# Tuning a minibinder against a Streptomyces HEPN domain protein

The target was a SAV-6107-like HEPN domain-containing protein from Streptomyces, and the sequence used here may represent just one domain of it.

Target sequence: MTDRIPRPRKAAPQSNTPNPQAGAGKPTVTPPGVTALIAALGDDGVRRLGRQRRTPGAAGALADLVWSTACEADYLHAHLYRHADHLRDWLDALTTHPPAKGILPPLGHVADQYAARLVQQMSQLTLVLKIYQATLGTPGS

Its binding site was mostly helical, combining two stretches of the chain. One supplied Ala58, Ala61, Leu62 and Leu65. The other ran from Gln120 past Leu127 and Ile131 into a loop at Thr138 and Pro139.

The starting design was a 69-residue minibinder: SKFKKLLKIMEELLEYFKDNGDDEALDEVLEAFFEFFLQYFEFRGFPDDEEEREEYLEELRRLYNRFRN

Predicted complex (target, then binder):
Amino acid sequence: MTDRIPRPRKAAPQSNTPNPQAGAGKPTVTPPGVTALIAALGDDGVRRLGRQRRTPGAAGALADLVWSTACEADYLHAHLYRHADHLRDWLDALTTHPPAKGILPPLGHVADQYAARLVQQMSQLTLVLKIYQATLGTPGS
Amino acid sequence: SKFKKLLKIMEELLEYFKDNGDDEALDEVLEAFFEFFLQYFEFRGFPDDEEEREEYLEELRRLYNRFRN
Repeated sequence: MTDRIPRPRKAAPQSNTPNPQAGAGKPTVTPPGVTALIAALGDDGVRRLGRQRRTPGAAGALADLVWSTACEADYLHAHLYRHADHLRDWLDALTTHPPAKGILPPLGHVADQYAARLVQQMSQLTLVLKIYQATLGTPGS
Repeated sequence: SKFKKLLKIMEELLEYFKDNGDDEALDEVLEAFFEFFLQYFEFRGFPDDEEEREEYLEELRRLYNRFRN
């Protein structure tokens, strides 16, 4: 019994955005976790975050949480794109060869699961960054 | 457990802000942590064990009430 993600979204033909990401300027392989870190903290802030992970106590644990949350977002993003490519190849193969059972495998809901996990991970990254930045606003760090 | 580590981080930071008299930061961090945990469980699921799940929720409520103003 494997209900890891209970509600796949298989009926979302239009994108979640009414207008594609025309203004992003970033390639599709831009990692969203590290991008969010840089946007919130700057390049120097991200380097500081990396060093702070080795600090004992709550400060180090919070820095590690920020870092690991961003890394997990980038992991999910990479898997989403890898799975989307695999799904595209599977669909292309099915249109050129009859499927063995005549029923498509449920590959589409796996992509939906990764996308939902990524959206959630980015929301959690936003929250933990807010917490971390609050610690930067006090002199005692 | 990962939940216990997160609670320890939360408690230590809330105590820091309370001890330093930074009520605005305390409120901001308290709200952000509570929202983080609610989202964490909504999307990753609660512990399978019902007794453990209730213990986690009780700990979150206790910390929230302890530090809210």

The binder's first helix lay against the target's Ala61, Leu62 and Leu65 and reached toward Thr138, while its second followed the stretch from Gln120 to Ile131. Each step tested one binder mutation on the best design so far. All structures and binding outcomes here are computational estimates, and none has been measured.

## Step 1: Phe36 to Leu

Changing Phe36 to Leu, in the binder's second helix, had a neutral predicted effect and was not kept. Phenylalanine had rested on the target's Gln124 and Leu127, with a backbone hydrogen bond to Gln124. Leucine lost that bond but held both contacts and added the target's Val128, suggesting that a sizeable aliphatic group could stand in for the ring.

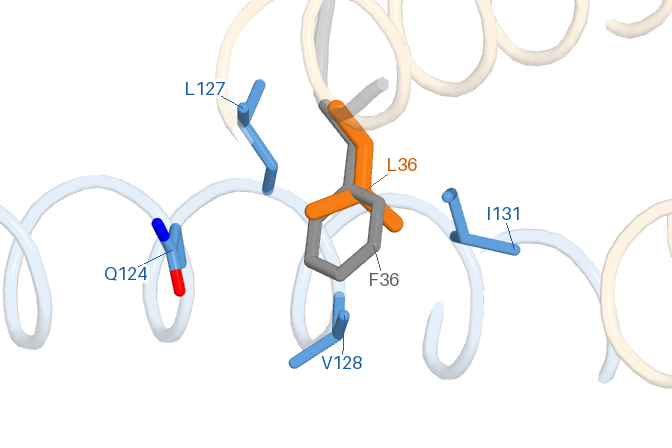
Phe36 to Leu beside target Gln124, Leu127, Val128 and Ile131, with the old side chain gray, the new one orange and target residues blue. Only one of the repeated predictions is pictured each time, with dashes for its possible hydrogen bonds; the description keeps to bonds found in a majority of the models.

## Step 2: Ile9 to Leu

The predicted effect of Ile9 to Leu was positive, and the mutation was carried forward. In the first helix, isoleucine had contacted the target's Ala61 and Leu62; leucine reached Ala58 as well. The two residues are isomers, but leucine branches farther from the backbone, which may have suited the shallow surface formed by the alanines.

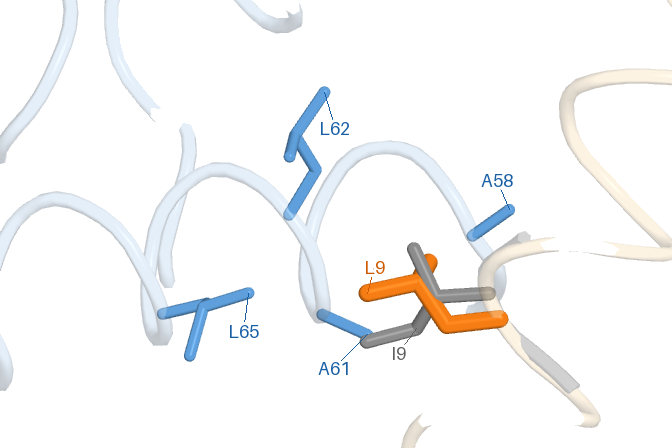
Ile9 to Leu beside target Ala58, Ala61, Leu62 and Leu65.

## Step 3: Phe36 to Thr

Phe36 to Thr had a strongly negative predicted effect and was discarded. Phenylalanine had covered the target's Gln124, Leu127 and Val128, but with threonine the binder could not be placed reliably. A short, partly polar side chain probably could not fill the space that leucine had managed to occupy.

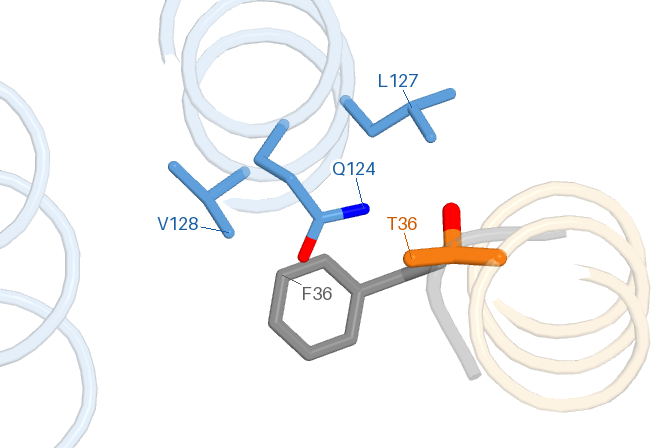
Phe36 to Thr, laid onto the earlier design's pose, with target Gln124, Leu127 and Val128.

## Step 4: Gly45 to Met

With Gly45 to Met, the predicted effect was positive, making this the best design so far. Glycine, in a binder loop, had made no consistent contact. Methionine only grazed the target's Gln121 and Gln124, and binder Val29 lost its packing on target Ile131. These contacts hardly explain the gain, though replacing glycine may have steadied the loop.

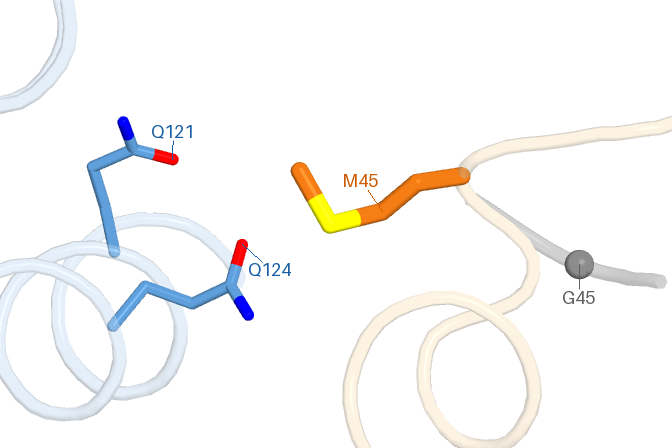
Gly45 to Met near target Gln121 and Gln124, with the old binder laid onto the new pose.

## Step 5: Phe36 to Met

Phe36 to Met was neutral in the prediction, so phenylalanine stayed. Methionine preserved the backbone hydrogen bond to target Gln124 and the contact with Leu127, but no longer packed against Gln124 or Val128. Binder Val29 regained target Ile131. Together with leucine and threonine, this suggested that position 36 needed hydrophobic bulk more than an aromatic ring.

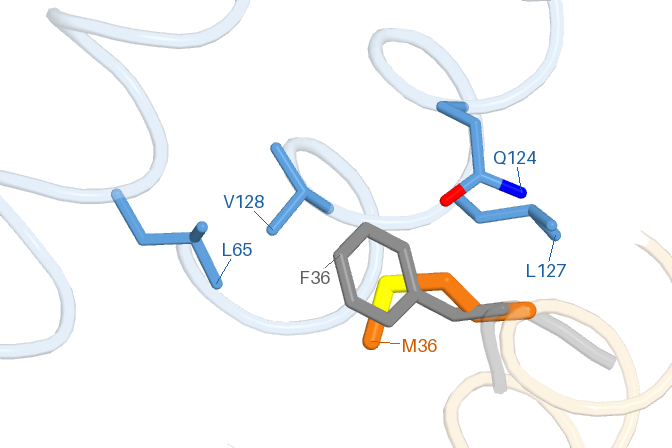
Phe36 to Met beside target Leu65, Gln124, Leu127 and Val128.

## Step 6: Glu12 to Asp

Shortening Glu12 to Asp had little predicted effect and was not adopted. Glutamate, on the first helix, had leaned on the target's Ala58, whereas aspartate only brushed it. The charge was unchanged, and the diminished contact apparently mattered little.

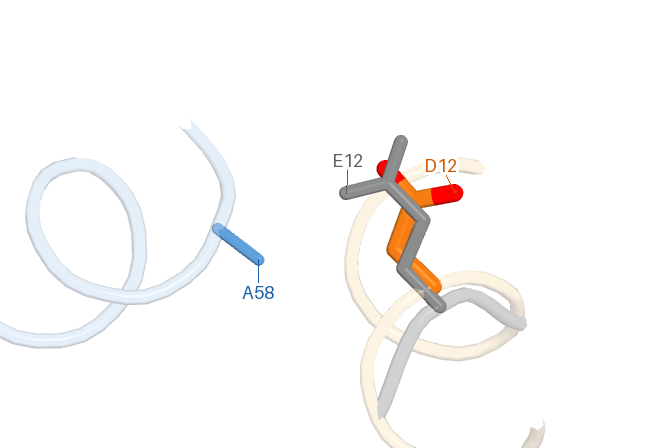
Glu12 to Asp beside target Ala58.

## Step 7: Leu6 to Asp

For Leu6 to Asp, the predicted effect was negative, and leucine remained. Near the start of the first helix, it had packed against the target's Leu65, which aspartate scarcely reached. A short, charged group was probably a poor partner for that nonpolar side chain.

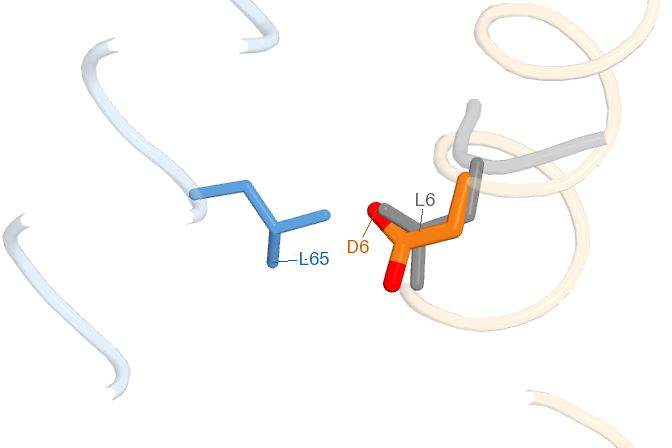
Leu6 to Asp beside target Leu65.

## Step 8: Leu6 to Tyr

Leu6 to Tyr had a negative predicted effect and was set aside. Tyrosine still packed on the target's Leu65, so a missing contact could not explain the result. With both a small charged residue and a large aromatic one faring worse, the position seemed to prefer leucine's moderate size and nonpolar character.

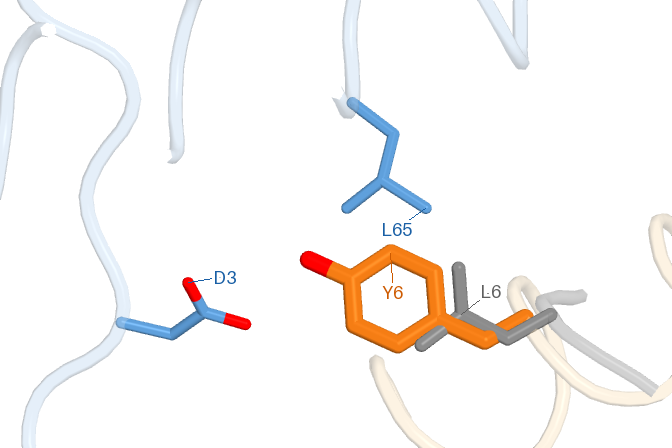
Leu6 to Tyr with target Asp3 and Leu65.

## Step 9: Gln39 to Ile

The predicted effect was strongly negative for Gln39 to Ile, which was dropped. From the second helix, glutamine had hydrogen-bonded to the target's Ser123. Isoleucine, whose side chain cannot make such bonds, lay against Gln124 instead, while binder Val29 picked up target Ile131. The new packing apparently did not compensate for the lost polar interaction.

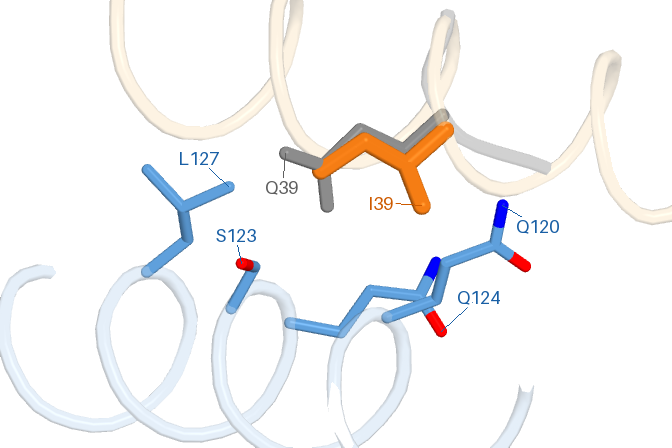
Gln39 to Ile beside target Gln120, Ser123, Gln124 and Leu127.

## Step 10: Phe33 to Leu

Replacing Phe33 with Leu had a large negative predicted effect, so the ring stayed. Both side chains reached from the second helix to the target's Ile131, leaving the cause unclear from contacts alone. Phenylalanine's broader surface may have covered that residue better or supported the binder's own fold.

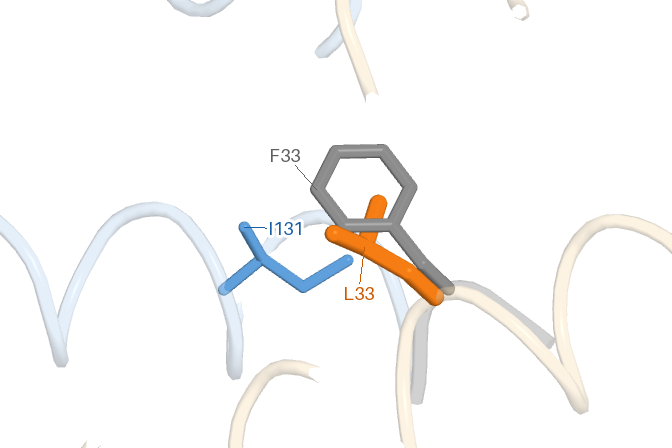
Phe33 to Leu beside target Ile131.

## Step 11: Leu13 to Asn

Leu13 to Asn was rejected, with a sharply negative predicted effect. Leucine had nestled against the target's Ala58 and Leu62 from the first helix. Asparagine made only glancing contact with those residues and Thr135. Although similar in size, its polar amide was probably ill suited to this hydrophobic patch.

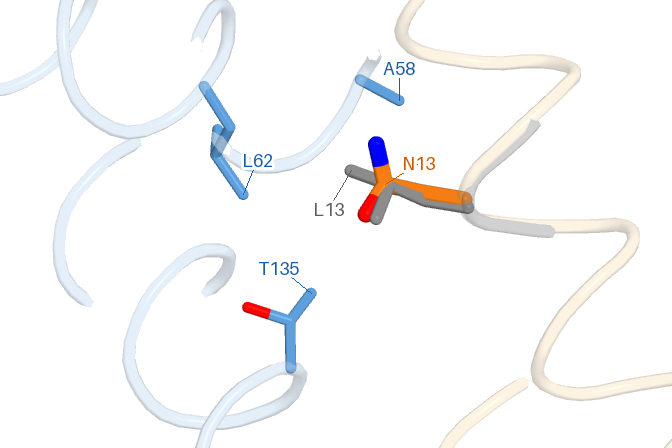
Leu13 to Asn near target Ala58, Leu62 and Thr135, with the old binder laid onto the new pose.

## Step 12: Phe43 to Asn

Phe43 to Asn came out negative in the prediction and was not kept. At the end of the second helix, the ring had spanned the target's Gln120 and Gln124; asparagine retained only Gln120. Glutamines are polar at the tip, but their carbon chains and flat amides can pack against a ring, which may be why a polar replacement did not help.

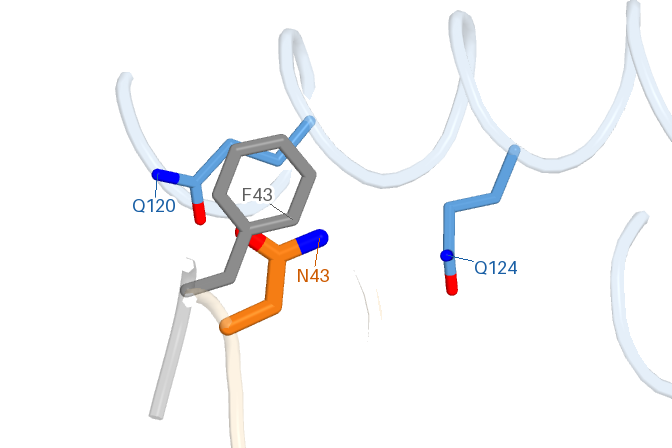
Phe43 to Asn beside target Gln120 and Gln124.

## Step 13: Val29 to Ile

Val29 to Ile had a positive predicted effect and joined Leu9 and Met45 in the best design so far. Valine, in the second helix, had only skimmed the target's Ile131 and Ala134, while isoleucine packed against Ala134. Binder Glu28 also gained contact with target Ala134, and binder Ala32 with target Lys130. The extra carbon may have helped this part of the helix sit more snugly.

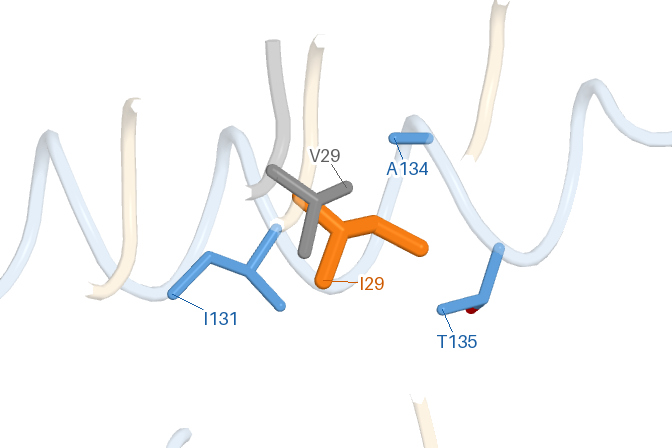
Val29 to Ile beside target Ile131, Ala134 and Thr135.

## Step 14: Gln39 to Thr

The predicted effect of Gln39 to Thr was strongly negative, and glutamine stayed. By now it hydrogen-bonded to the target's Ser123 and Gln124 and rested on Leu127. With threonine, no dependable binding arrangement emerged. Threonine can hydrogen-bond, but like isoleucine it branches near the backbone and lacks a long-reaching amide, so polarity alone seemed insufficient.

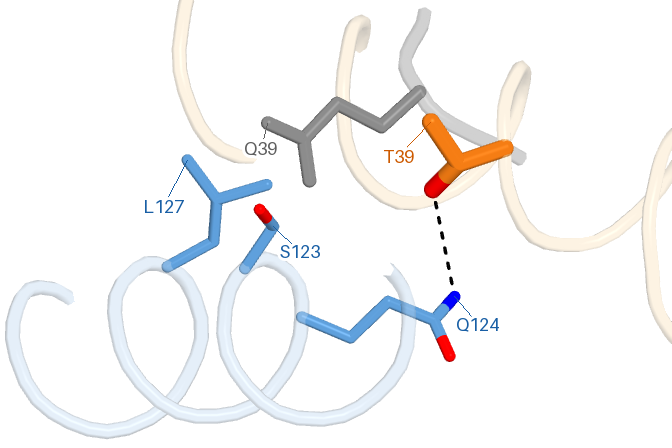
Gln39 to Thr with target Ser123, Gln124 and Leu127.

## Step 15: Phe43 to Met

Swapping Phe43 for Met produced a large negative predicted effect and was discarded. Methionine kept the contacts with target Gln120 and Gln124, although binder Ala32 lost target Lys130. The contacts do not readily explain so large a drop. Since both polar and hydrophobic replacements fared worse, the flat, rigid ring itself may have mattered.

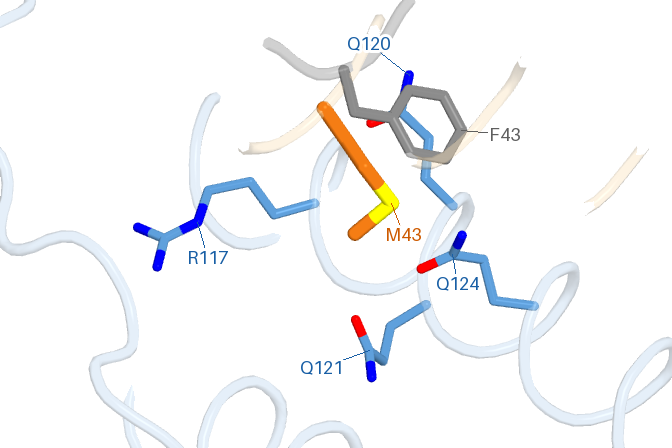
Phe43 to Met near target Arg117, Gln120, Gln121 and Gln124, with the old binder laid onto the new pose.

## Step 16: Phe17 to Tyr

For Phe17 to Tyr, the predicted effect was neutral, leaving the best design so far unchanged. Phenylalanine, in the first helix, had contacted the target's Thr135 and Thr138. Tyrosine kept Thr135 and hydrogen-bonded to its backbone but gave up Thr138, while binder Ile29 gained target Ile131. The gains and the loss may have canceled out.

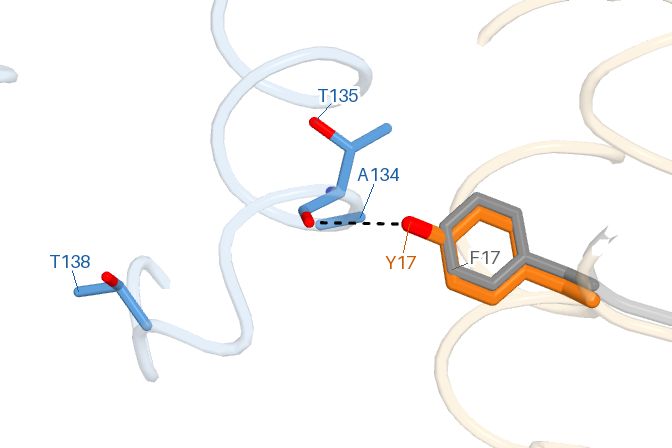
Phe17 to Tyr beside target Ala134, Thr135 and Thr138.

## Step 17: Phe33 to Tyr

Phe33 to Tyr had a strongly negative predicted effect and was not retained. Phenylalanine had sat against the target's Ile131, but the tyrosine variant's position on the target was uncertain. With leucine also disfavored, the likely explanation was a close-fitting nonpolar space that needed the full ring and could not accommodate a hydroxyl.

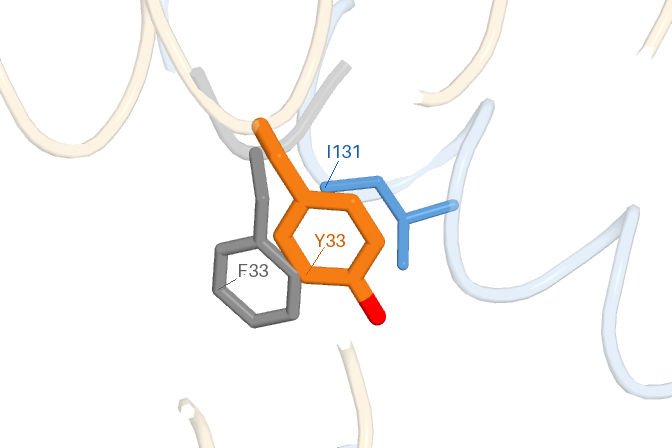
Phe33 to Tyr with target Ile131.

## Step 18: Arg44 to Lys

Arg44 to Lys made essentially no predicted difference, and arginine stayed. Neither side chain at this loop position touched the target consistently, though binder Ile29 picked up target Ile131. Exchanging one positive residue for another away from the contact surface probably disturbed little.

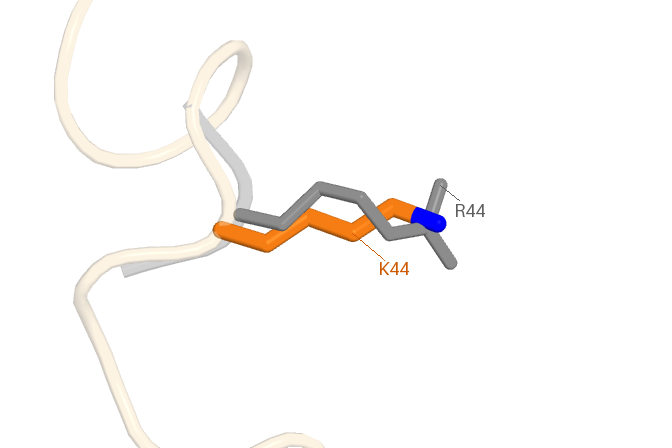
Arg44 to Lys, with no target residue close enough to be drawn.

## The final design

The best design overall came from step 13 and carried Ile9 to Leu, Gly45 to Met and Val29 to Ile. Their combined predicted effect was strongly positive relative to the start, and the interface was modelled with confidence.

Final sequence: SKFKKLLKLMEELLEYFKDNGDDEALDEILEAFFEFFLQYFEFRMFPDDEEEREEYLEELRRLYNRFRN

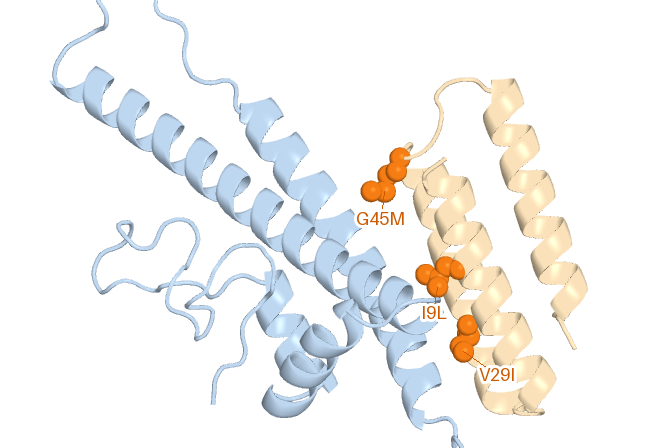
The final complex, with the target pale blue, the binder pale orange and the side chains of Leu9, Ile29 and Met45 as orange spheres.

## What this target wants from a binder

On the binder's first helix, the predictions favored leucines at positions 6, 9 and 13, facing the target's Ala58, Ala61, Leu62 and Leu65. Position 17 accepted phenylalanine or tyrosine against target Thr135.

On the second helix, they favored isoleucine at 29 against target Ala134, phenylalanine at 33 against Ile131, and a bulky hydrophobic residue at 36 against Leu127. Position 39 preferred glutamine, hydrogen-bonding to target Ser123 and Gln124, and position 43 preferred phenylalanine across Gln120 and Gln124. In the binder's loop, methionine at 45 was favored over glycine, for uncertain reasons.

The predictions argued against small polar or charged residues at binder positions 6, 13, 36 and 43, and against isoleucine or threonine at 39. They also disfavored tyrosine at 6 and even conservative replacements for Phe33 and Phe43, where reaching the same target residues was not enough.